Biochemist: The target is a CheW-like domain-containing protein: MNRSSLLTASITRTPITLDVGYLRVTLPHQIQAVLPMSSVQEVIAHPIHHITAIPNMPVSVLGLMNRRSQLLWLVDLANLLGIGGLELNSQTQSIVILKHNSLLVGCAVSAVEGMVQLTPDEFQAVPNHVPSSLLPYLRGCVVREENLLLILNPNAILQSPVLQL

The starting minibinder is: DDDDEEAERFLEQFERVIRIIIKRYLKMAKSPKKKRIIKRRATRIIKRAAQEGSDEDNPDELFYLFMDFFEQLDFRLRQ

Here is the predicted structure of the unmutated complex.
Amino acid sequence: MNRSSLLTASITRTPITLDVGYLRVTLPHQIQAVLPMSSVQEVIAHPIHHITAIPNMPVSVLGLMNRRSQLLWLVDLANLLGIGGLELNSQTQSIVILKHNSLLVGCAVSAVEGMVQLTPDEFQAVPNHVPSSLLPYLRGCVVREENLLLILNPNAILQSPVLQL
Amino acid sequence: DDDDEEAERFLEQFERVIRIIIKRYLKMAKSPKKKRIIKRRATRIIKRAAQEGSDEDNPDELFYLFMDFFEQLDFRLRQ
């Protein structure tokens, strides 16, 4: 195997052009996470009473929503990640619509905090104290201003066994 | 033609959602009679959704028809 081919492939695989911006969100238990903007189609506030629950679905599936002629699952992201569900006690819910290839899922989060730019030299391995239920969904983590930001993997979320029924 | 493409994508998503829910109902059904009911009604709603999608320009109506269908199916299967 040619070493220069591996280095070239490594350089072309870096997220220099694809994942510069990240959407920062808050999940239950004060957990801070980020999603690459390349996978975020939209961020909305959706009325809670307009979510239609479907009988006999997993608890992390809140229901279905219709957005701009697109039918998509709405999931409690924290529940899907195994860290406990949202408290749905406000009139509206922050929802991040994720897209990868042809898959769309609305992810309910506690709050959307805004955008942050991350560079690869900030990325670290996930600390051992992070709950093991999160590990399949993480690309890594970063420390920013004394906050641990978990870098979520949208592909893993969209391919979760919960959604692959 | 962007409107036609949106309608086709919505119908594809609708069918995918139906198949996911039907798969769960089939796993829950213990009798061949209930499985036959689920399969027959699944075929009907997919066919009806294709007719409504081609005749109507309002995906919201298909969404509400879909939800009402599954509520009624769940009720019948509890009998």

Structural biologist: All the structures and binding effects we discuss are computed, not measured.

Biochemist: Binder Gln13, Lys23 and Tyr25 hydrogen-bond to the target's Leu71 backbone, Leu165 backbone and Asn56, respectively. How does Q13N+K23V+Y25Q alter the interaction?

Structural biologist: The predicted interaction is essentially unaltered. Asn13 and Val23 lose their hydrogen bonds, while Gln25 bonds to target Asn56 and the Pro55 backbone, perhaps compensating.

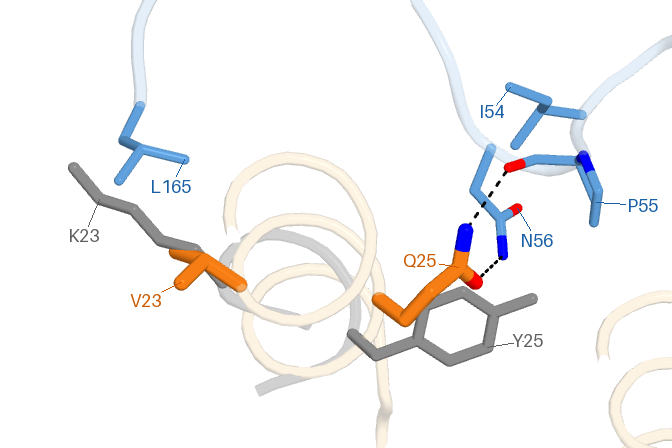
Y25Q and K23V near target Ile54, Pro55, Asn56 and Leu165, with old side chains gray, new ones orange and target residues blue. Only one of the repeated predictions is pictured each time, with dashes for its possible hydrogen bonds; only those that persist from model to model count as bonds in the text.

Biochemist: Binder Phe14 touches target Leu71, while Arg24 and Tyr25 hydrogen-bond to target Asn56. Does F14H+R24K+Y25H make the association less stable?

Structural biologist: Yes, it is predicted to be less stable. No reliable pose emerges, so contacts cannot explain why.

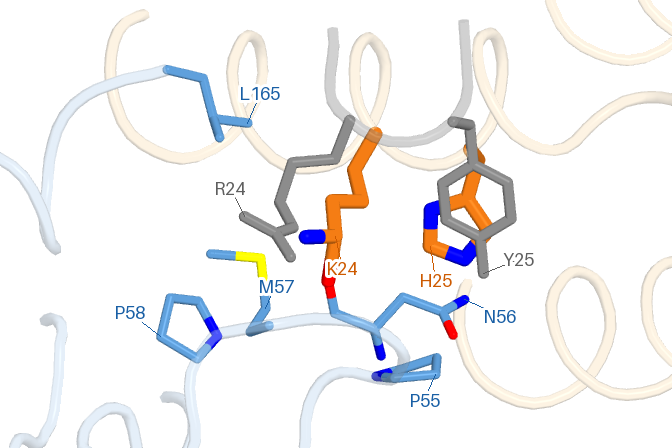
R24K and Y25H near target Pro55 through Pro58 and Leu165.

Biochemist: Binder Phe14, Lys23 and Phe66 rest against target Leu71, Leu165 and Leu64, respectively. With only F14Y+K23L+F66W, would binding remain the same?

Structural biologist: Yes, predicted binding is about the same. The binder shifts: Tyr14 loses steady contact, Leu23 keeps target Leu165, and Trp66 meets target Leu71, possibly balancing the loss.

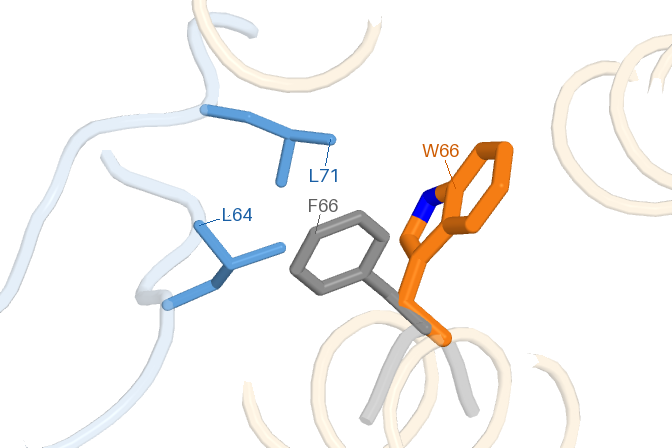
F66W near target Leu64 and Leu71, with the old binder overlaid on the new pose.

Biochemist: Binder Lys23 contacts target Leu165, while Tyr25 and Met28 meet target Asn56. Does K23Y+Y25S+M28Y damage binding?

Structural biologist: It doesn't; modelled binding holds steady. Ser25 only grazes target Asn56, but both new tyrosines keep their predecessors' packing partners, which may suffice.

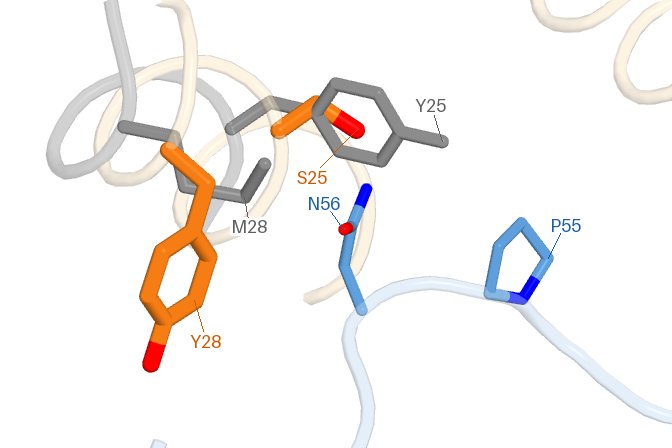
Y25S and M28Y near target Pro55 and Asn56.

Biochemist: Binder Phe14 touches target Leu71; Arg24 and Asp60 hydrogen-bond to target Asn56 and Asn66, respectively. What does F14K+R24D+D60Q do to the interaction?

Structural biologist: The predicted interaction is diminished, with no dependable pose. Placing charge beside a leucine or reversing Arg24's charge could hurt, but neither is isolated.

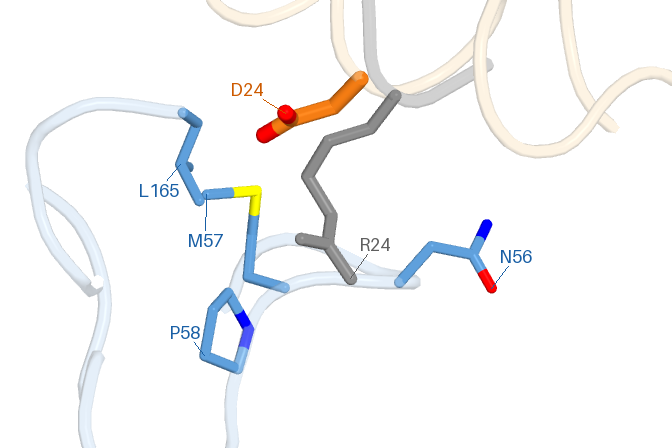
R24D overlaid on the earlier pose, near target Asn56, Met57, Pro58 and Leu165.

Biochemist: Binder Phe66 lies against target Leu64. Does F66T destabilize the association?

Structural biologist: No, computed stability is about the same. Thr66 hardly reaches that leucine, suggesting the ring is dispensable. The starting design remains the running best.

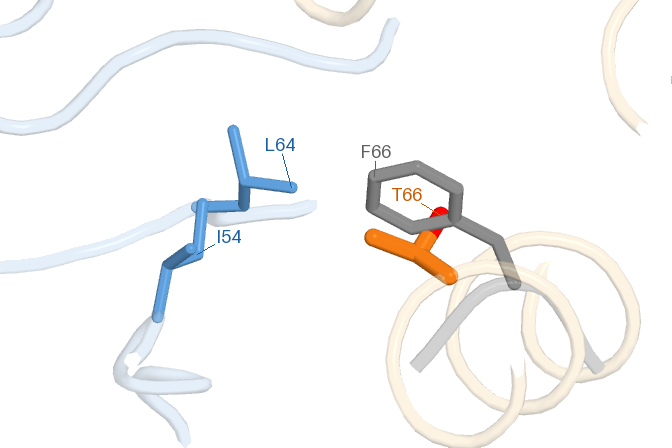
F66T near target Ile54 and Leu64.

Biochemist: If F66A, at that same contact, were the only difference, would binding remain the same?

Structural biologist: No, predicted binding increases greatly, making this the running best. The binder repositions, with Ala66 against target Leu71 and new hydrogen bonds from binder Gln13 and Pro59 to target Leu104 and Ser69. A tiny nonpolar side chain may permit a fit that phenylalanine, tryptophan and threonine do not.

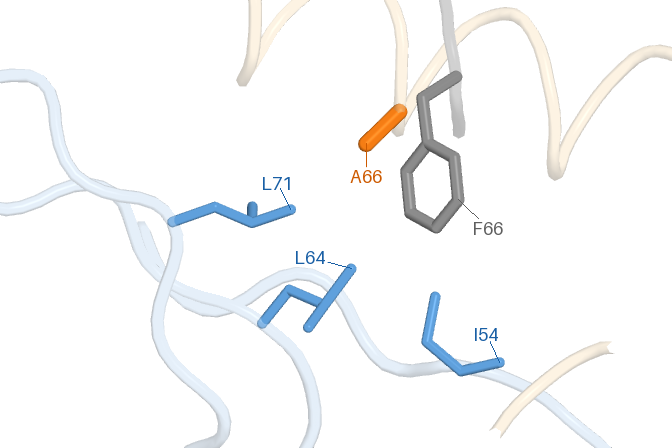
F66A near target Ile54, Leu64 and Leu71.

Biochemist: Now binder Pro59's backbone bonds to target Ser69, Phe63 touches target Met65, Asn66 and Leu71, and binder Asp74 lacks a steady partner. Does P59Q+F63L+D74Y damage binding?

Structural biologist: It doesn't; predicted binding improves, and all three substitutions carry forward. In a shifted pose, Gln59 hydrogen-bonds to target Asn66 and Ser69, Leu63 meets target Leu71, and Tyr74 meets target Asn56. Engaging both polar regions may help, though no substitution earns individual credit.

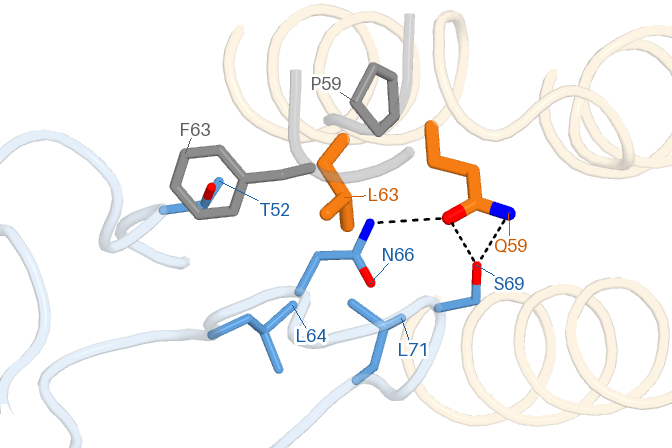
F63L and P59Q near target Asn66, Ser69 and Leu71, with the old binder overlaid on the new pose.

Biochemist: Binder Glu56 skims target Arg68 and Ser69, Asp60 bonds to target Asn66, and Leu63 touches target Leu71. How does E56S+D60S+L63S alter the interaction?

Structural biologist: The modelled interaction is greatly diminished. The pose moves, and although Ser60 and Ser63 hydrogen-bond to the target, binder Phe10 leaves target Asn66 and Leu71. Those bonds probably cannot replace the lost hydrophobic packing.

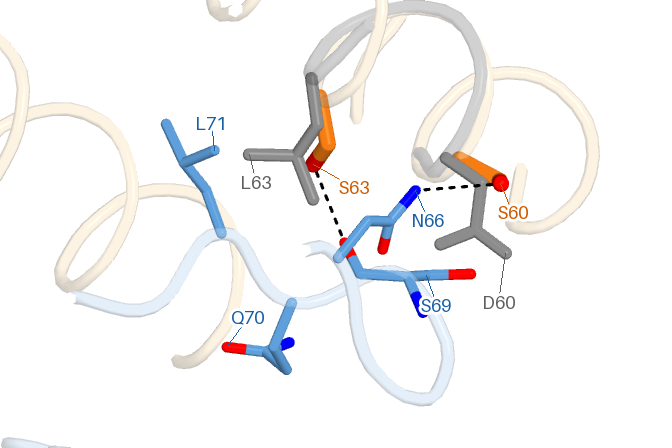
L63S and D60S near target Asn66, Ser69 and Leu71, with the old binder overlaid on the new pose.

Biochemist: Binder Glu6 grazes target Arg68 and Ser69, Phe10 touches target Asn66, Ser69 and Leu71, and Gln13 bonds to that leucine's backbone. Does E6D+F10L+Q13E make the association less stable?

Structural biologist: Yes, predicted stability falls. All three still contact the target, but Glu13 loses the backbone bond. Glutamate lacks glutamine's hydrogen-bond donor, which may contribute, as may losing Phe10's ring.

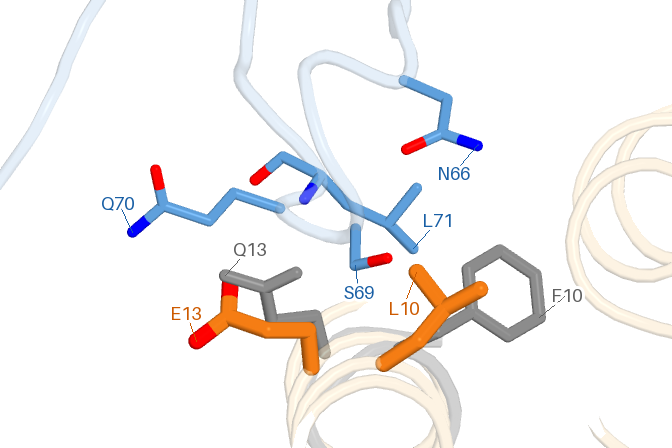
F10L and Q13E near target Asn66, Ser69, Gln70 and Leu71.

Biochemist: Binder Leu63 sits against target Leu71. With L63Y alone, would binding remain the same?

Structural biologist: No, it is expected to decrease sharply. There is no trustworthy pose to inspect, but tyrosine may be too long or polar here.

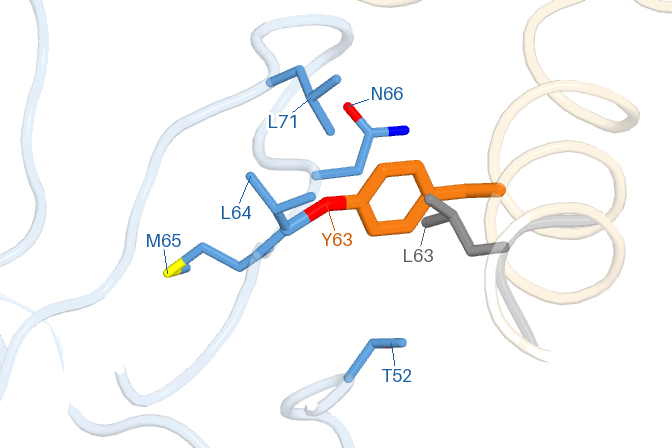
L63Y near target Thr52, Leu64, Met65, Asn66 and Leu71.

Biochemist: Binder Phe10 and Leu63 share target Leu71, while Gln59 bonds to target Asn66 and Ser69. Does F10D+Q59L+L63V damage binding?

Structural biologist: It does; predicted binding suffers. The binder shifts, Asp10 bonds to target Gln70, and Val63 touches target Asn66 and Leu71. Losing Phe10's packing and Gln59's hydrogen bonds plausibly outweighs these contacts.

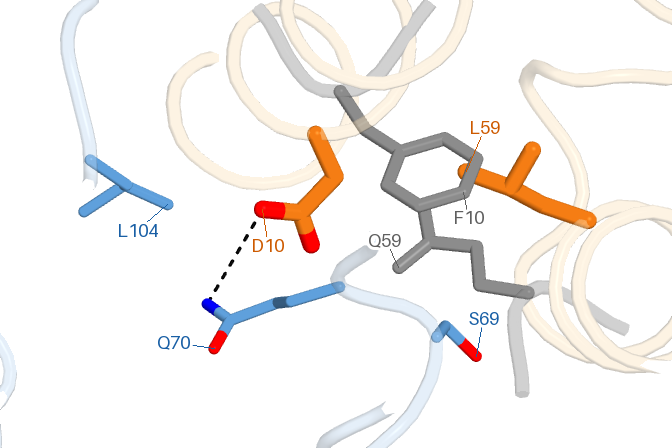
F10D and Q59L near target Ser69, Gln70 and Leu104, with the old binder overlaid on the new pose.

Biochemist: Binder Arg24 bonds to the target's Asn56 backbone and touches its Met57. How does R24Q alter the interaction?

Structural biologist: The computed interaction is diminished. Gln24 keeps the packing but loses the hydrogen bond, so this round suggests that arginine's reach matters.

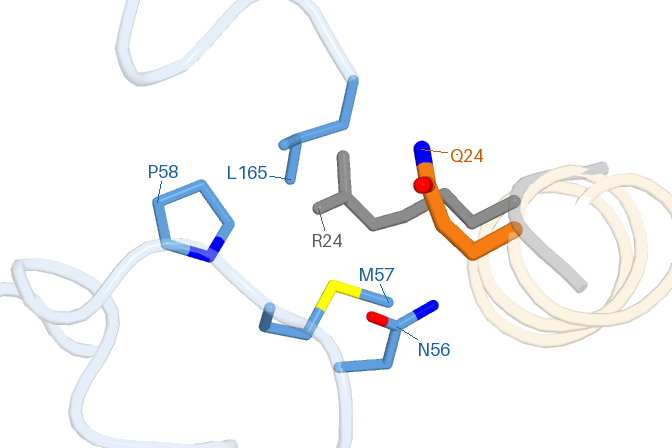
R24Q near target Asn56, Met57, Pro58 and Leu165.

Biochemist: Binder Gln13 bonds to target Leu71, Ile20 touches target Trp73 and Leu165, and Tyr25 rests on target Asn56. Does Q13S+I20V+Y25F destabilize the association?

Structural biologist: No, it is predicted to become more stable, and this becomes the running best. Ser13 keeps the bond and also touches target Gln70, while Val20 and Phe25 retain their partners. Binder Phe10 gains a backbone-to-backbone bond with target Ser69. Together, the smaller side chains may let the helix settle better.

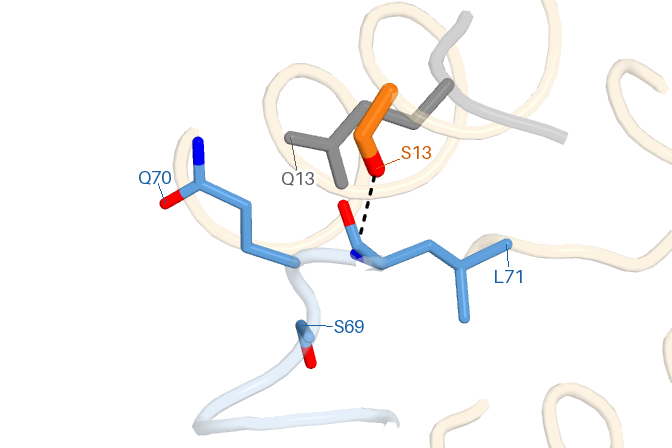
Q13S near target Ser69, Gln70 and Leu71.

Biochemist: Binder Phe25 lies against target Asn56. If F25E were the only difference, would binding remain the same?

Structural biologist: No, predicted binding decreases. Glu25 hydrogen-bonds to that asparagine, but binder Tyr74 loses contact with target Pro55. An aromatic face seems to suit this loop better than a carboxylate, which is costly to strip of water.

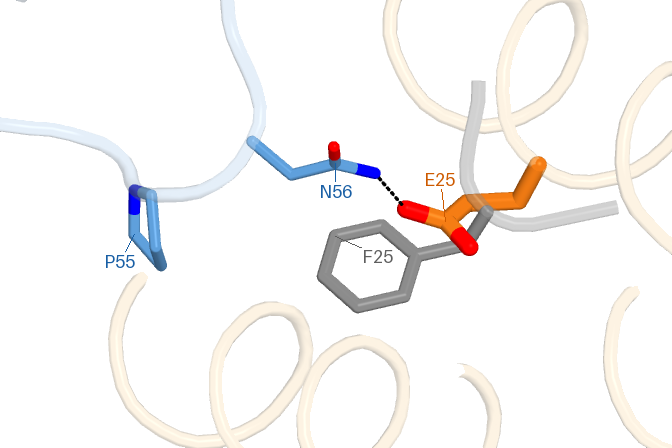
F25E near target Pro55 and Asn56.

Biochemist: Binder Glu6 now touches target Ser69. Does E6D damage binding?

Structural biologist: It doesn't; modelled binding is steady, probably because Asp6 preserves both charge and contact. The running best keeps Glu6.

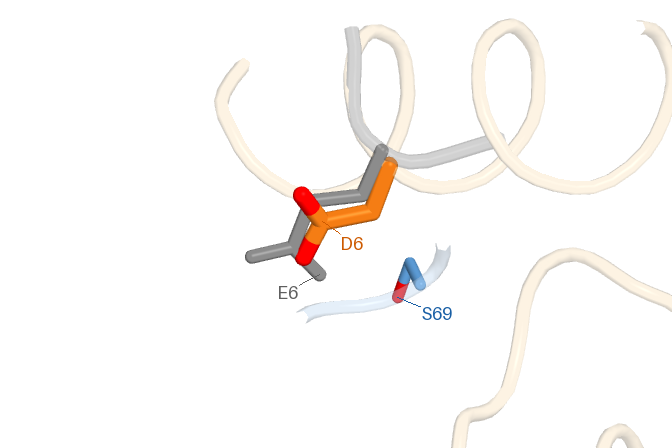
E6D beside target Ser69.

Biochemist: Which design is best overall?

Structural biologist: The one carrying Q13S+I20V+Y25F+P59Q+F63L+F66A+D74Y, predicted to bind far better than the start: DDDDEEAERFLESFERVIRVIIKRFLKMAKSPKKKRIIKRRATRIIKRAAQEGSDEDNQDELLYLAMDFFEQLYFRLRQ

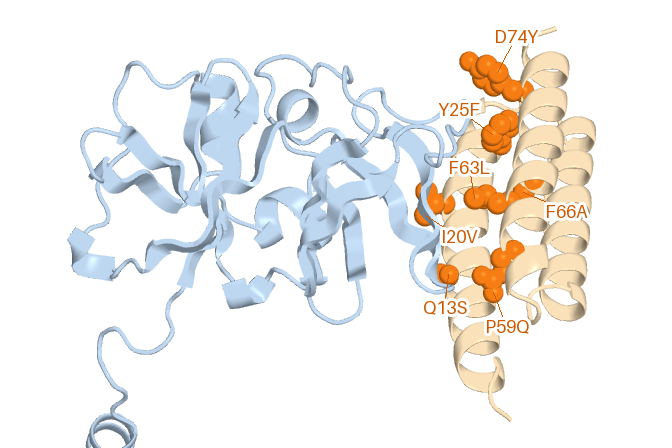
The final complex, with the target pale blue, the binder pale orange and substituted side chains as orange spheres.

Biochemist: What does this target want from a binder?

Structural biologist: The predictions favor nonpolar coverage of the target's strand residues Leu64, Leu71 and Trp73, supplied by binder Phe10, Phe14, Val17, Val20, Ile21 and Leu63. Size matters: alanine at binder position 66 gives the clearest single gain, and leucine suits position 63.

Around that core, they favor hydrogen bonds from binder Ser13 and Arg24 to the target's backbone at Leu71 and Asn56, and from binder Gln59 to target Asn66 and Ser69. The binder's aromatic Phe25, Phe70 and Tyr74 cover the target loop at Pro55 and Asn56.

In the binder, they disfavor tyrosine at 63, glutamine at 24 and glutamate at 25. Serine at 63 and replacing Phe10 also look unfavorable, though that evidence comes only from combined substitutions.